Researcher: Our target is an L,D-transpeptidase from Actinomycetota, possibly just one domain of it. Its sequence: MARALAKALRTNRRQIATELIVREVKPRVTPANFGPVVIIFRGSNKLTLFDGPTVVQTFGVATGSSEYPTPLGNYSVATKQMNPWWIPPPDSDWAKDEEPVPPGPGNPLGTRWMGLTAPLVGIHGTPDAASIGYSRSHGCIRMRVPEAEWLFDRISVGTPVLIVSA
The binder is an 86-residue minibinder, and it starts as: SEEEFEQLMKEMFEAFEDVYEELKEKYDVDEDDPEALKKLLAEMYRELFRRYARPPWSREELREFLEELYRRMREFARERGVDLPD

Predicted starting complex, target first:
């Protein structure tokens, strides 16, 4: 049992690595594919888009700080907005004095918002690229703006989003 | 535990036919329309993932979950005339 599992993992890792090295920006998603699943690895600050068992792309992300951790769980994309207004969360202690920010440069959400079924949690762009790779947010998952735009075009309302501790 | 993971996988696989029929009825899908059937199977995959993926699993268990779910979905689809990519 352990040997068979180890063999399967090595084979899968090699295929995944090959896919990452040679894949272009365009994913190979077709109507016959099972559609996208997003997995967010909170502990390593990574977001991976899967098409079935195949890694399409992995991104570095920011996740929540120890004070405002990104909640683990099995969620789905609930909403999608291009060029969003940022509306301070009404019940947050960290945003209570903030004013809404219109779309455009400096907007904390960048150009794309992908809200999850978890309350007040979403995947979005950020003007703060320095935060990527660290647990610095107030719970949301931050992406570099072009990478958030890439992901936005490849997922839909209902796309599963799993957030795990790894 | 490993036993809990194996039991969950068994329950998921046993649910395939029921989930398929539920979604077929919900969306009034014509199985003889290949495009509609492909969309149904894709929605079935997402629904099974939504019902049965239950963190926190180890990275290894998560990968096994993804691999086994896809492999069984591919077999299920082939039984209905749909050939899914490796």
């Amino acid at each position: 049992m352990a040997r068979a599992l180890a063999k399967a993992l090595r084979t899968n890792r090699r295929q995944i690595a090959t896919e990452l090295i040679v894949r272009e920006v365009k994913p190979r998603v077709t109507p016959a594919n099972f559609g996208p699943v997003v997995i967010i690895f909170r502990g390593s600050n990574k977001l991976t888009l899967f098409d079935g068992p195949t890694v399409v792309q992995t991104f570095g992300v920011a996740t929540g700080s120890s004070e405002y951790p990104t909640p683990l769980g099995n969620y789905s994309v609930a909403t999608k907005q291009m060029n969003p207004w940022w509306i301070p969360p009404p019940d947050s202690d960290w945003a209570k004095d903030e004013e809404p920010v219109p779309p455009g440069p400096g907007n904390p959400l960048g150009t794309r918002w992908m809200g999850l079924t978890a309350p007040l949690v979403g995947i979005h762009g950020t003007p703060d690229a320095a935060s990527i790779g660290y647990s610095r947010s107030h719970g949301c998952i931050r992406m570099r703006v072009p990478e958030a735009e890439w992901l936005f075009d490849r997922i839909s309302v209902g796309t599963p989003v799993l957030i795990v501790s790894a | 535990s490993e036993e809990e993971f194996e039991q969950l996988m068994k329950e998921m696989f046993e649910a395939f036919e029921d989930v398929y029929e539920e979604l077929k009825e919900k969306y009034d899908v014509d199985e003889d329309d290949p495009e509609a059937l492909k969309k149904l199977l894709a929605e079935m995959y997402r629904e099974l993932f939504r019902r049965y993926a239950r963190p926190p699993w180890s990275r290894e268990e998560l990968r096994e979950f993804l691999e086994e779910l896809y492999r069984r979905m591919r077999e299920f689809a082939r039984e209905r005339g749909v050939d899914l990519p490796d």
Where on the target does it sit?

Modeller: On a largely greasy patch. The target's strands supply Val37, Ile39, Phe41, Phe50, Pro160, Leu162 and Val164, with Asn74 as a polar point among them; its loops add Phe34, Gly52 and Pro53. The binder covers this with helix 2, helix 3 and the loop between them. Phe49, on helix 2, lies against the target's Val37, Pro160 and Leu162, while Leu62 and Leu66, on helix 3, cover Ile39, Phe41 and Phe50. Bear in mind that the structures here, and every verdict on binding, are computed; none of it is measured in an experiment.

Researcher: Start with helix 3, then. Leu66 touches the target's Ile39 and Phe50. Is binding enhanced by p.Leu66Trp?

Modeller: No, the prediction is that it is greatly diminished, so the starting design remains the best design so far. The model finds no dependable placement for this mutant, so there are no new contacts to read. A likely reason is size: tryptophan is much bulkier than leucine, and the space facing Ile39 and Phe50 may not admit it.

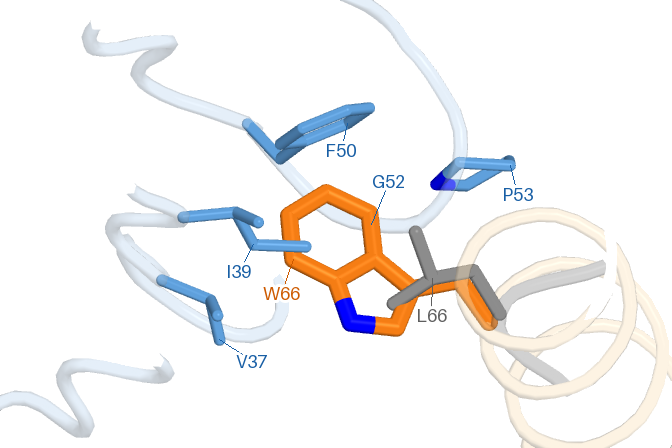
Binder substitution p.Leu66Trp laid onto the earlier design's pose, with the old side chain gray, the new one orange and the target's Val37, Ile39, Phe50, Gly52 and Pro53 blue. Only one of the repeated predictions is pictured each time, with dashes for its possible hydrogen bonds; the description keeps to bonds found in a majority of the models.

Researcher: Now a pair: p.Phe49Pro + p.Glu67Lys. Phe49 has its contacts with Val37, Pro160 and Leu162, plus a hydrogen bond from its backbone to the target's Asn74. Glu67, on helix 3, only grazes Pro53. Does the pair reduce how well the binder holds onto the target?

Modeller: Yes, the predicted hold is reduced, and by a lot. The pair is not carried forward. Again the binder has no trustworthy position on the target. Proline removes the aromatic ring and tends to disrupt a helix, which could hurt at position 49, but the two substitutions come together and their effects can't be separated.

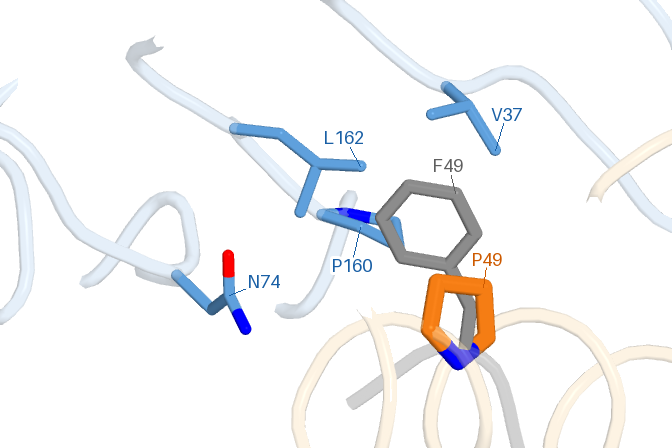
The p.Phe49Pro substitution in the binder, near the target's Val37, Asn74, Pro160 and Leu162.

Researcher: Then take position 49 by itself, with a side chain that is still greasy. Weaker or stronger: the binder with p.Phe49Met?

Modeller: Much weaker, by prediction, and the starting design still leads. No reliable pose emerges here either. Since this is a lone substitution, the loss belongs to it. Methionine is hydrophobic but flexible and has no ring, so the patch around Val37, Pro160 and Leu162 probably favors a flat, rigid aromatic group.

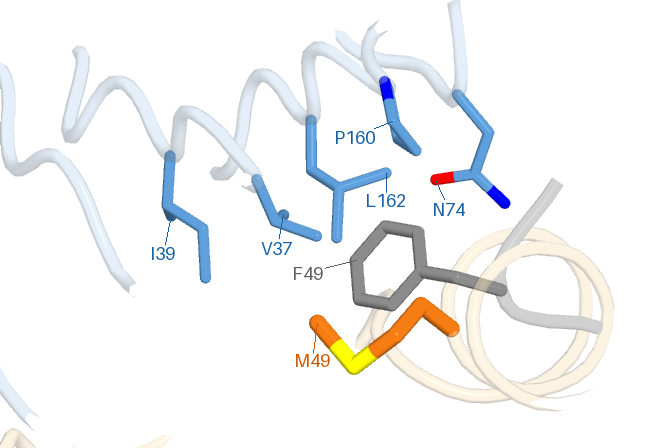
The p.Phe49Met substitution in the binder, with the target's Val37, Ile39, Asn74, Pro160 and Leu162 around it.

Researcher: Next, four at once: p.Tyr45Leu + p.Arg46Leu + p.Arg59Lys + p.Leu84Gln. On helix 2, Tyr45 rests on the target's Phe34 and Arg46 on Pro160. Arg59, on helix 3, meets Phe41 and Ala166, and Leu84, in the end loop, reaches Phe34. If these were made, would binding suffer?

Modeller: Yes, it is expected to suffer badly, and the mutant is set aside. The model can't place the binder with any confidence. The set strips an aromatic ring and a charge from helix 2 and puts a polar group where Leu84 met Phe34. Any of these might matter, and nothing here says which does.

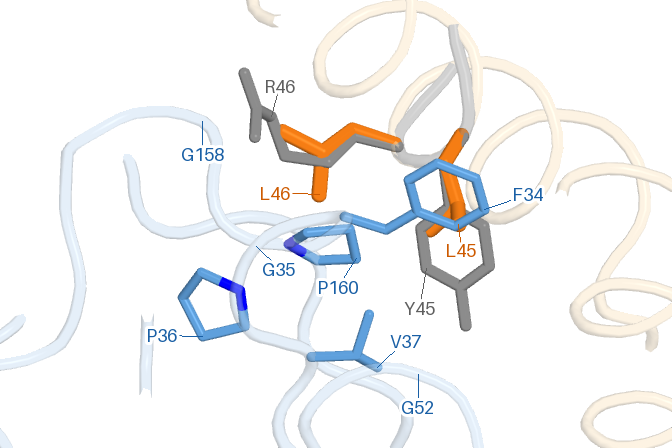
Binder substitutions p.Tyr45Leu and p.Arg46Leu laid onto the earlier design's pose, near the target's Phe34, Gly35, Pro36, Val37, Gly52, Gly158 and Pro160.

Researcher: Another four: p.Leu41Met + p.Ala53Leu + p.Arg59Met + p.Tyr70Phe. Leu41, on helix 2, has only slight contact with Phe34. Ala53, in the loop between the helices, touches Leu162 and makes a backbone hydrogen bond to Asn74. Arg59 still meets Phe41 and Ala166, and Tyr70, on helix 3, covers Phe34, Gly52 and Pro53. Is this mutant worth pursuing for binding?

Modeller: No, it is predicted to bind far worse, so the starting design stays in front. The interface can't be resolved well enough to list contacts. One possible cause is the larger leucine at position 53, where the small alanine sits close to the target, but the other three changes are equally open to blame.

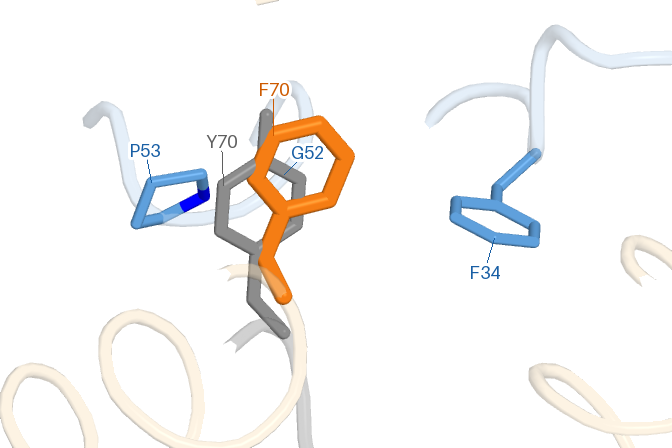
The p.Tyr70Phe substitution in the binder, facing the target's Phe34, Gly52 and Pro53.

Researcher: Back to the greasy face of helix 3, with p.Leu62Ile + p.Leu66Tyr. Leu62 touches Ile39 and Phe41; Leu66 touches Ile39 and Phe50. If adopted, would the pair be worth keeping?

Modeller: No, predicted binding declines sharply with it. The mutant is dropped, having no settled pose. Tyrosine is larger than leucine and brings a hydroxyl group into hydrophobic surroundings, which may be the trouble, though the change at Leu62 could contribute.

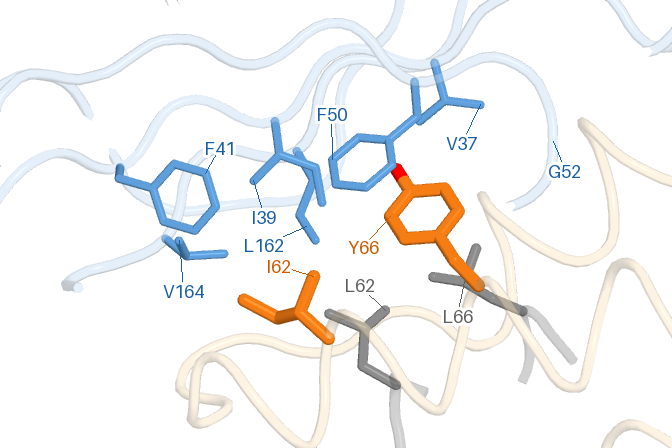
Binder substitutions p.Leu66Tyr and p.Leu62Ile, near the target's Val37, Ile39, Phe41, Phe50, Gly52, Leu162 and Val164.

Researcher: Arg59 has only changed in company so far. It lies against the target's Phe41 and Ala166. Is binding enhanced by p.Arg59Glu alone, which reverses the charge?

Modeller: Yes, predicted binding is greatly enhanced, and this mutant becomes the best design so far. Glu59 keeps its contact with Phe41 and forms a salt bridge with the target's Lys46. The pose shifts too, bringing the binder's Leu66 and Glu67 against Pro53. The likely reason is charge: an arginine near a lysine is unfavorable, whereas a glutamate attracts it.

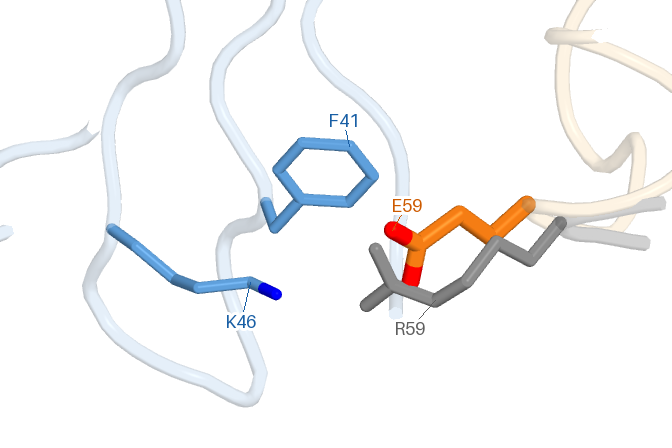
The p.Arg59Glu substitution near the target's Phe41 and Lys46, with the old binder laid onto the new pose.

Researcher: From that new design, consider p.Leu66Phe + p.Pro85Val. Leu66 now touches Phe50 and Pro53, and Pro85, in the end loop, touches the target's Ala32. Does the pair reduce the hold?

Modeller: Yes, the computed hold is much reduced, and the Glu59 design remains the one to beat. This time there are contacts to read. Phe66 reaches Val37, Ile39 and Phe50, and the side chain of Arg46 gains a hydrogen bond to the backbone of Phe34. But Val85 has no steady contact, and the binder's Leu41, Glu67 and Tyr70 lose their touch on Phe34, Pro53 and Gly52 respectively. Perhaps the larger ring finds partners only by displacing its neighbors; the change at Pro85 may also play a part.

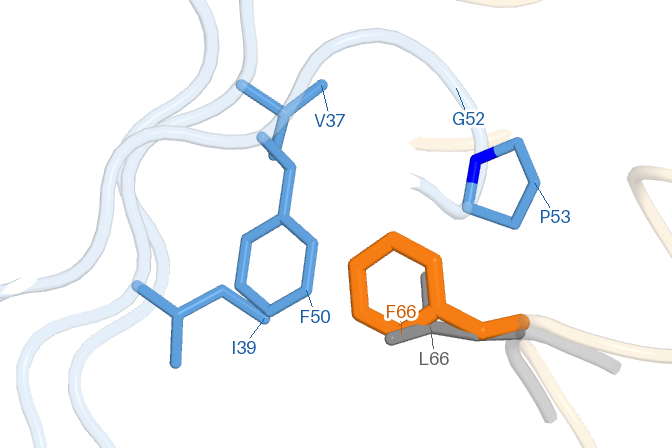
The p.Leu66Phe substitution in the binder, with the target's Val37, Ile39, Phe50, Gly52 and Pro53.

Researcher: What about p.Glu35Lys + p.Phe49Tyr? Glu35, on helix 2, has no steady target contact, while Phe49 keeps Val37, Pro160, Leu162 and its backbone bond to Asn74. Weaker or stronger?

Modeller: Much weaker, according to the prediction, so nothing is carried forward. The pose is too uncertain to interpret. Tyrosine keeps the ring but adds a polar hydroxyl, which probably sits poorly among hydrophobic neighbors. The charge reversal at position 35 can't be excluded as a cause.

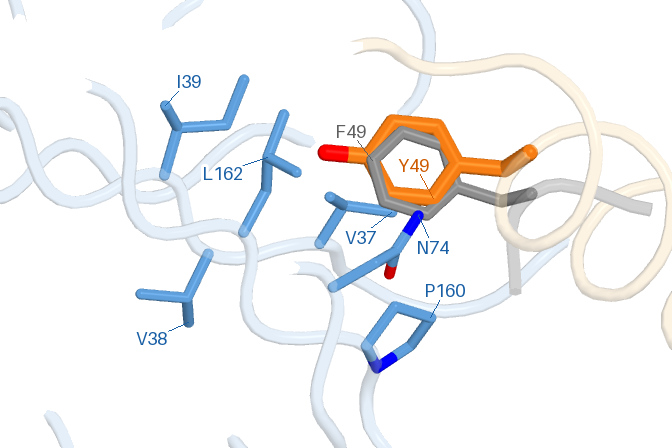
The p.Phe49Tyr substitution in the binder, near the target's Val37, Val38, Ile39, Asn74, Pro160 and Leu162.

Researcher: Then p.Ala53His + p.Glu67Ile. Ala53 touches Leu162 and has its backbone hydrogen bond to Asn74; Glu67 rests on Pro53. Would binding suffer?

Modeller: Yes, severely, as modelled, and the Glu59 design keeps its place. No believable arrangement of the interface comes out. Histidine is far bulkier than alanine, so crowding in the loop is a fair guess, but the loss of charge at position 67 happens at the same time.

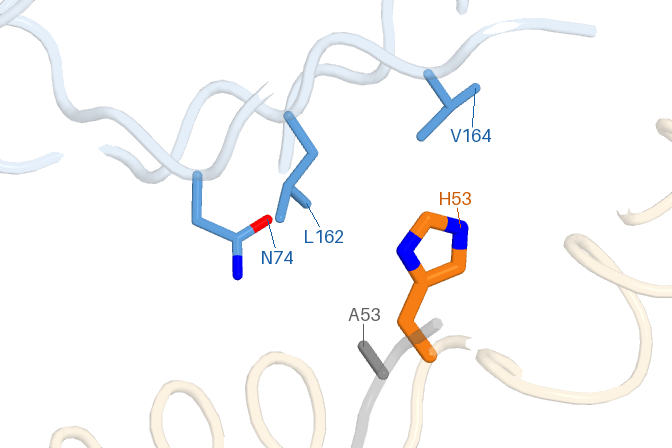
The p.Ala53His substitution in the binder's loop, near the target's Asn74, Leu162 and Val164.

Researcher: Four more: p.Ala36Asp + p.Tyr45Val + p.Glu67Tyr + p.Tyr70Leu. Ala36, on helix 2, has no steady contact. Tyr45 covers Phe34, Glu67 covers Pro53, and Tyr70 spans Asn33, Phe34, Gly52 and Pro53. Is the mutant worth pursuing?

Modeller: No, it is expected to bind far worse, and it goes no further. The model leaves the binder without a clear seat. Two aromatic rings that face Phe34 disappear together, which is a plausible reason, although the set doesn't show how much each change costs.

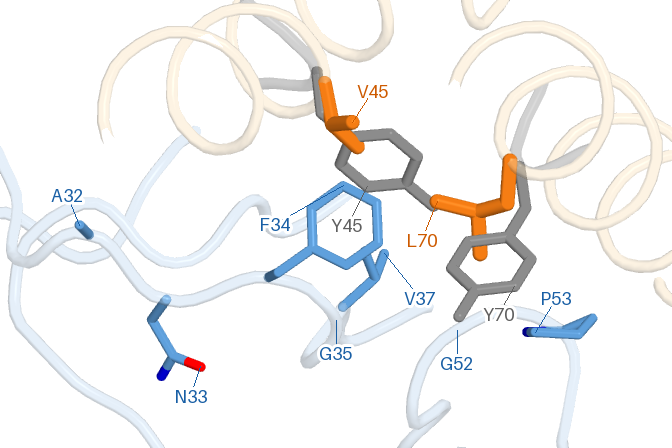
Binder substitutions p.Tyr70Leu and p.Tyr45Val, near the target's Ala32, Asn33, Phe34, Gly35, Val37, Gly52 and Pro53.

Researcher: Phenylalanine at position 66 again, with a different partner: p.Ala36Ser + p.Leu66Phe. Ala36 is still free of the target, and Leu66 touches Phe50 and Pro53. Would the pair be worth keeping?

Modeller: No, predicted binding drops steeply with it, and the best design so far is unchanged. There is no firm pose to examine. Ring size at position 66 is the simpler suspect, since position 36 doesn't touch the target, but the pair alone can't prove it.

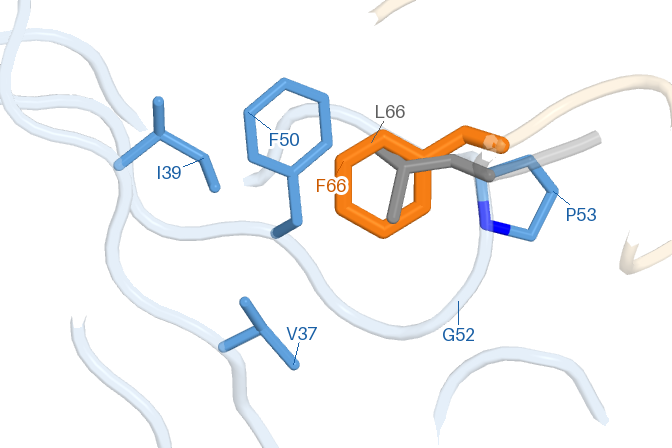
The p.Leu66Phe substitution, here made alongside p.Ala36Ser, with the target's Val37, Ile39, Phe50, Gly52 and Pro53.

Researcher: On helix 2, Arg46 lies against the target's Pro160. Is binding enhanced by p.Arg46Val on its own?

Modeller: No, it is predicted to be diminished, plainly though not drastically. The Glu59 design still leads. Val46 touches Gly35 and Pro160, and in a shifted pose Tyr45 gains a side-chain hydrogen bond to the backbone of Gly52. Against that, Phe49 loses its backbone bond to Asn74, and Glu67 and Tyr70 lose contacts with Pro53 and Gly52. Valine is short and uncharged, so it probably can't do all that arginine does at this edge.

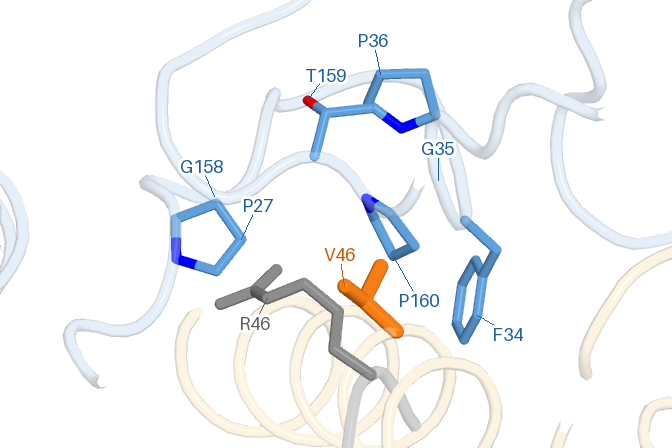
The p.Arg46Val substitution in the binder, near the target's Pro27, Phe34, Gly35, Pro36, Gly158, Thr159 and Pro160.

Researcher: Now two positions away from the target: p.Asp32Ser, in a loop, + p.Lys38Arg, on helix 2. Neither old residue has a steady contact. Does the pair reduce the hold?

Modeller: No, the hold is predicted to become firmer, and the pair is carried forward into the best design so far. Yet Ser32 and Arg38 don't touch the target steadily either, so the contacts don't explain the gain, nor which substitution brings it.

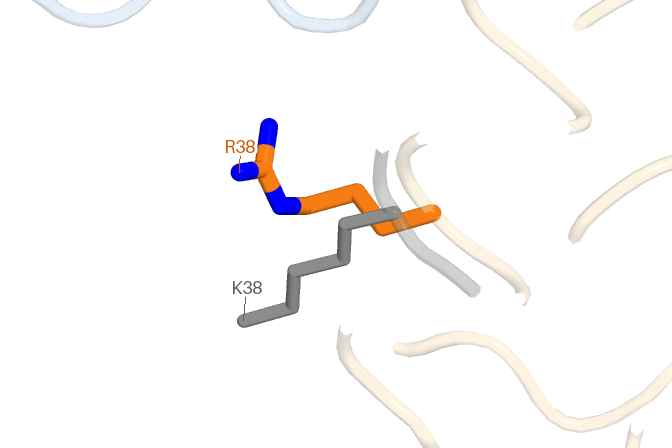
The p.Lys38Arg substitution in the binder, with no target residue close enough to be drawn.

Researcher: On that design, p.Leu66Phe with no partner at all. Leu66 touches Phe50 and Pro53. Weaker or stronger?

Modeller: Much weaker, by prediction, and leucine stays. The pose is once more unreliable. With no companion to blame, the loss belongs to the phenylalanine itself, most likely because its ring is too large for this spot.

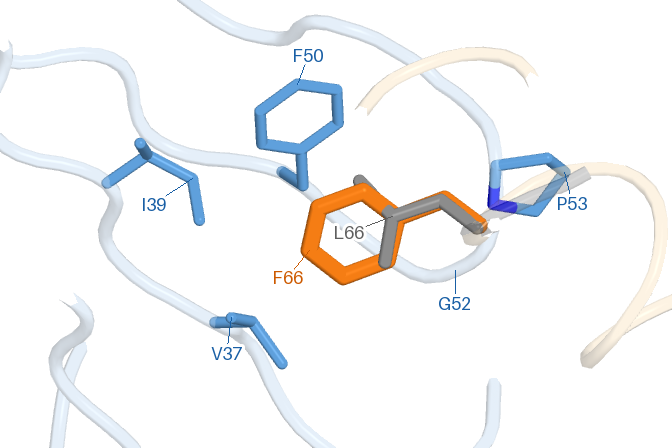
The lone p.Leu66Phe substitution in the binder, facing the target's Val37, Ile39, Phe50, Gly52 and Pro53.

Researcher: Next, p.Glu2Arg + p.Ala15Ser + p.Ala42Gln + p.Arg63Leu. Glu2 and Ala15, on helix 1, don't touch the target. Ala42, on helix 2, meets Phe34, and Arg63, on helix 3, only brushes Phe50 and Val55. Would binding suffer?

Modeller: No, it is predicted to improve, and all four substitutions join the best design so far. Gln42 stays on Phe34, and Leu63 now sits firmly against Phe50. Arg46 gains side-chain hydrogen bonds to Ser156 and to the backbone of Val157, while Pro55 gives up Leu162. A hydrophobic leucine beside Phe50 makes sense, but the credit can't be divided among the four.

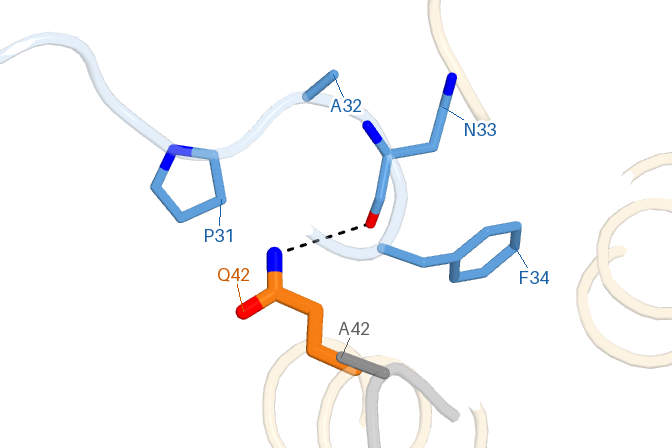
The p.Ala42Gln substitution in the binder, near the target's Pro31, Ala32, Asn33 and Phe34.

Researcher: And p.Leu41Met + p.Arg46Glu + p.Leu62Met + p.Leu63Arg? Leu41 touches Phe34; Arg46 has its new hydrogen bonds plus Gly158 and Pro160; Leu62 covers Ile39, Phe41 and Val164; Leu63 covers Phe50. Is this one worth pursuing?

Modeller: Not for binding; the prediction is essentially unchanged, so the previous design stays. Met41 keeps Phe34. Glu46 keeps Gly158 and Pro160 without the hydrogen bonds, Met62 loses Val164, and Arg63 has no steady contact. Tyr45 gains Val37. Gains and losses may offset each other, but the contacts don't settle it.

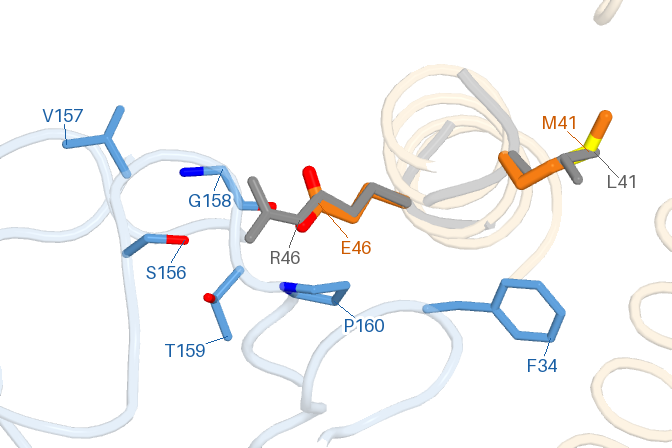
Binder substitutions p.Arg46Glu and p.Leu41Met, near the target's Phe34, Ser156, Val157, Gly158, Thr159 and Pro160.

Researcher: So which design is the overall best?

Modeller: The one carrying p.Arg59Glu, p.Asp32Ser + p.Lys38Arg, and p.Glu2Arg + p.Ala15Ser + p.Ala42Gln + p.Arg63Leu. It is predicted to bind far better than the start. The final sequence: SREEFEQLMKEMFESFEDVYEELKEKYDVDESDPEALRKLLQEMYRELFRRYARPPWSEEELLEFLEELYRRMREFARERGVDLPD

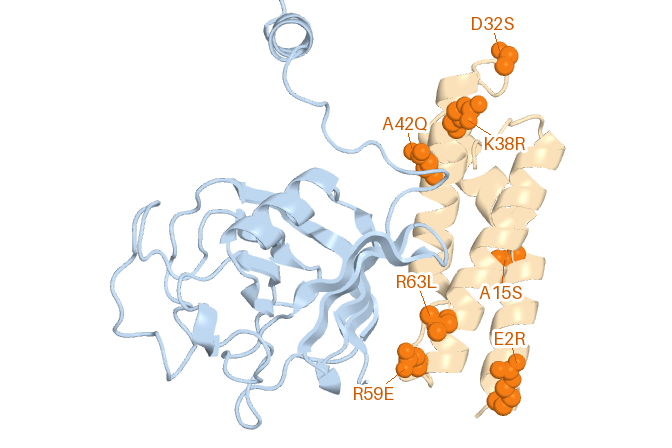
The whole final complex, with the target pale blue, the binder pale orange and the side chains that differ from the start shown as orange spheres.

Researcher: What does this target want from a binder, then?

Modeller: The predictions favor a snug hydrophobic core with polar groups at its edges. At position 49 they favor phenylalanine: methionine alone fails, and proline and tyrosine fail in pairs. At position 66 they favor leucine, since tryptophan and phenylalanine each fail alone; avoid larger aromatics there. Position 59 favors a negative charge. That is the clearest single gain, although the salt bridge to the target's Lys46 isn't among the steady contacts of the final model.

Researcher: And the less certain positions?

Modeller: Arginine suits position 46 better than valine, but glutamate is tolerated within a group, so arginine may not be essential. Tyr45 and Tyr70, which cover the target's Phe34, and the small Ala53, beside Asn74 and Leu162, look worth keeping; their replacements fail only in combinations, so that advice is tentative. Leucine at position 63 arrives with a gain, yet a group that reverts it to arginine scarcely changes the prediction. Lastly, substitutions that don't touch the target can still accompany a predicted gain, even when the contacts can't say why.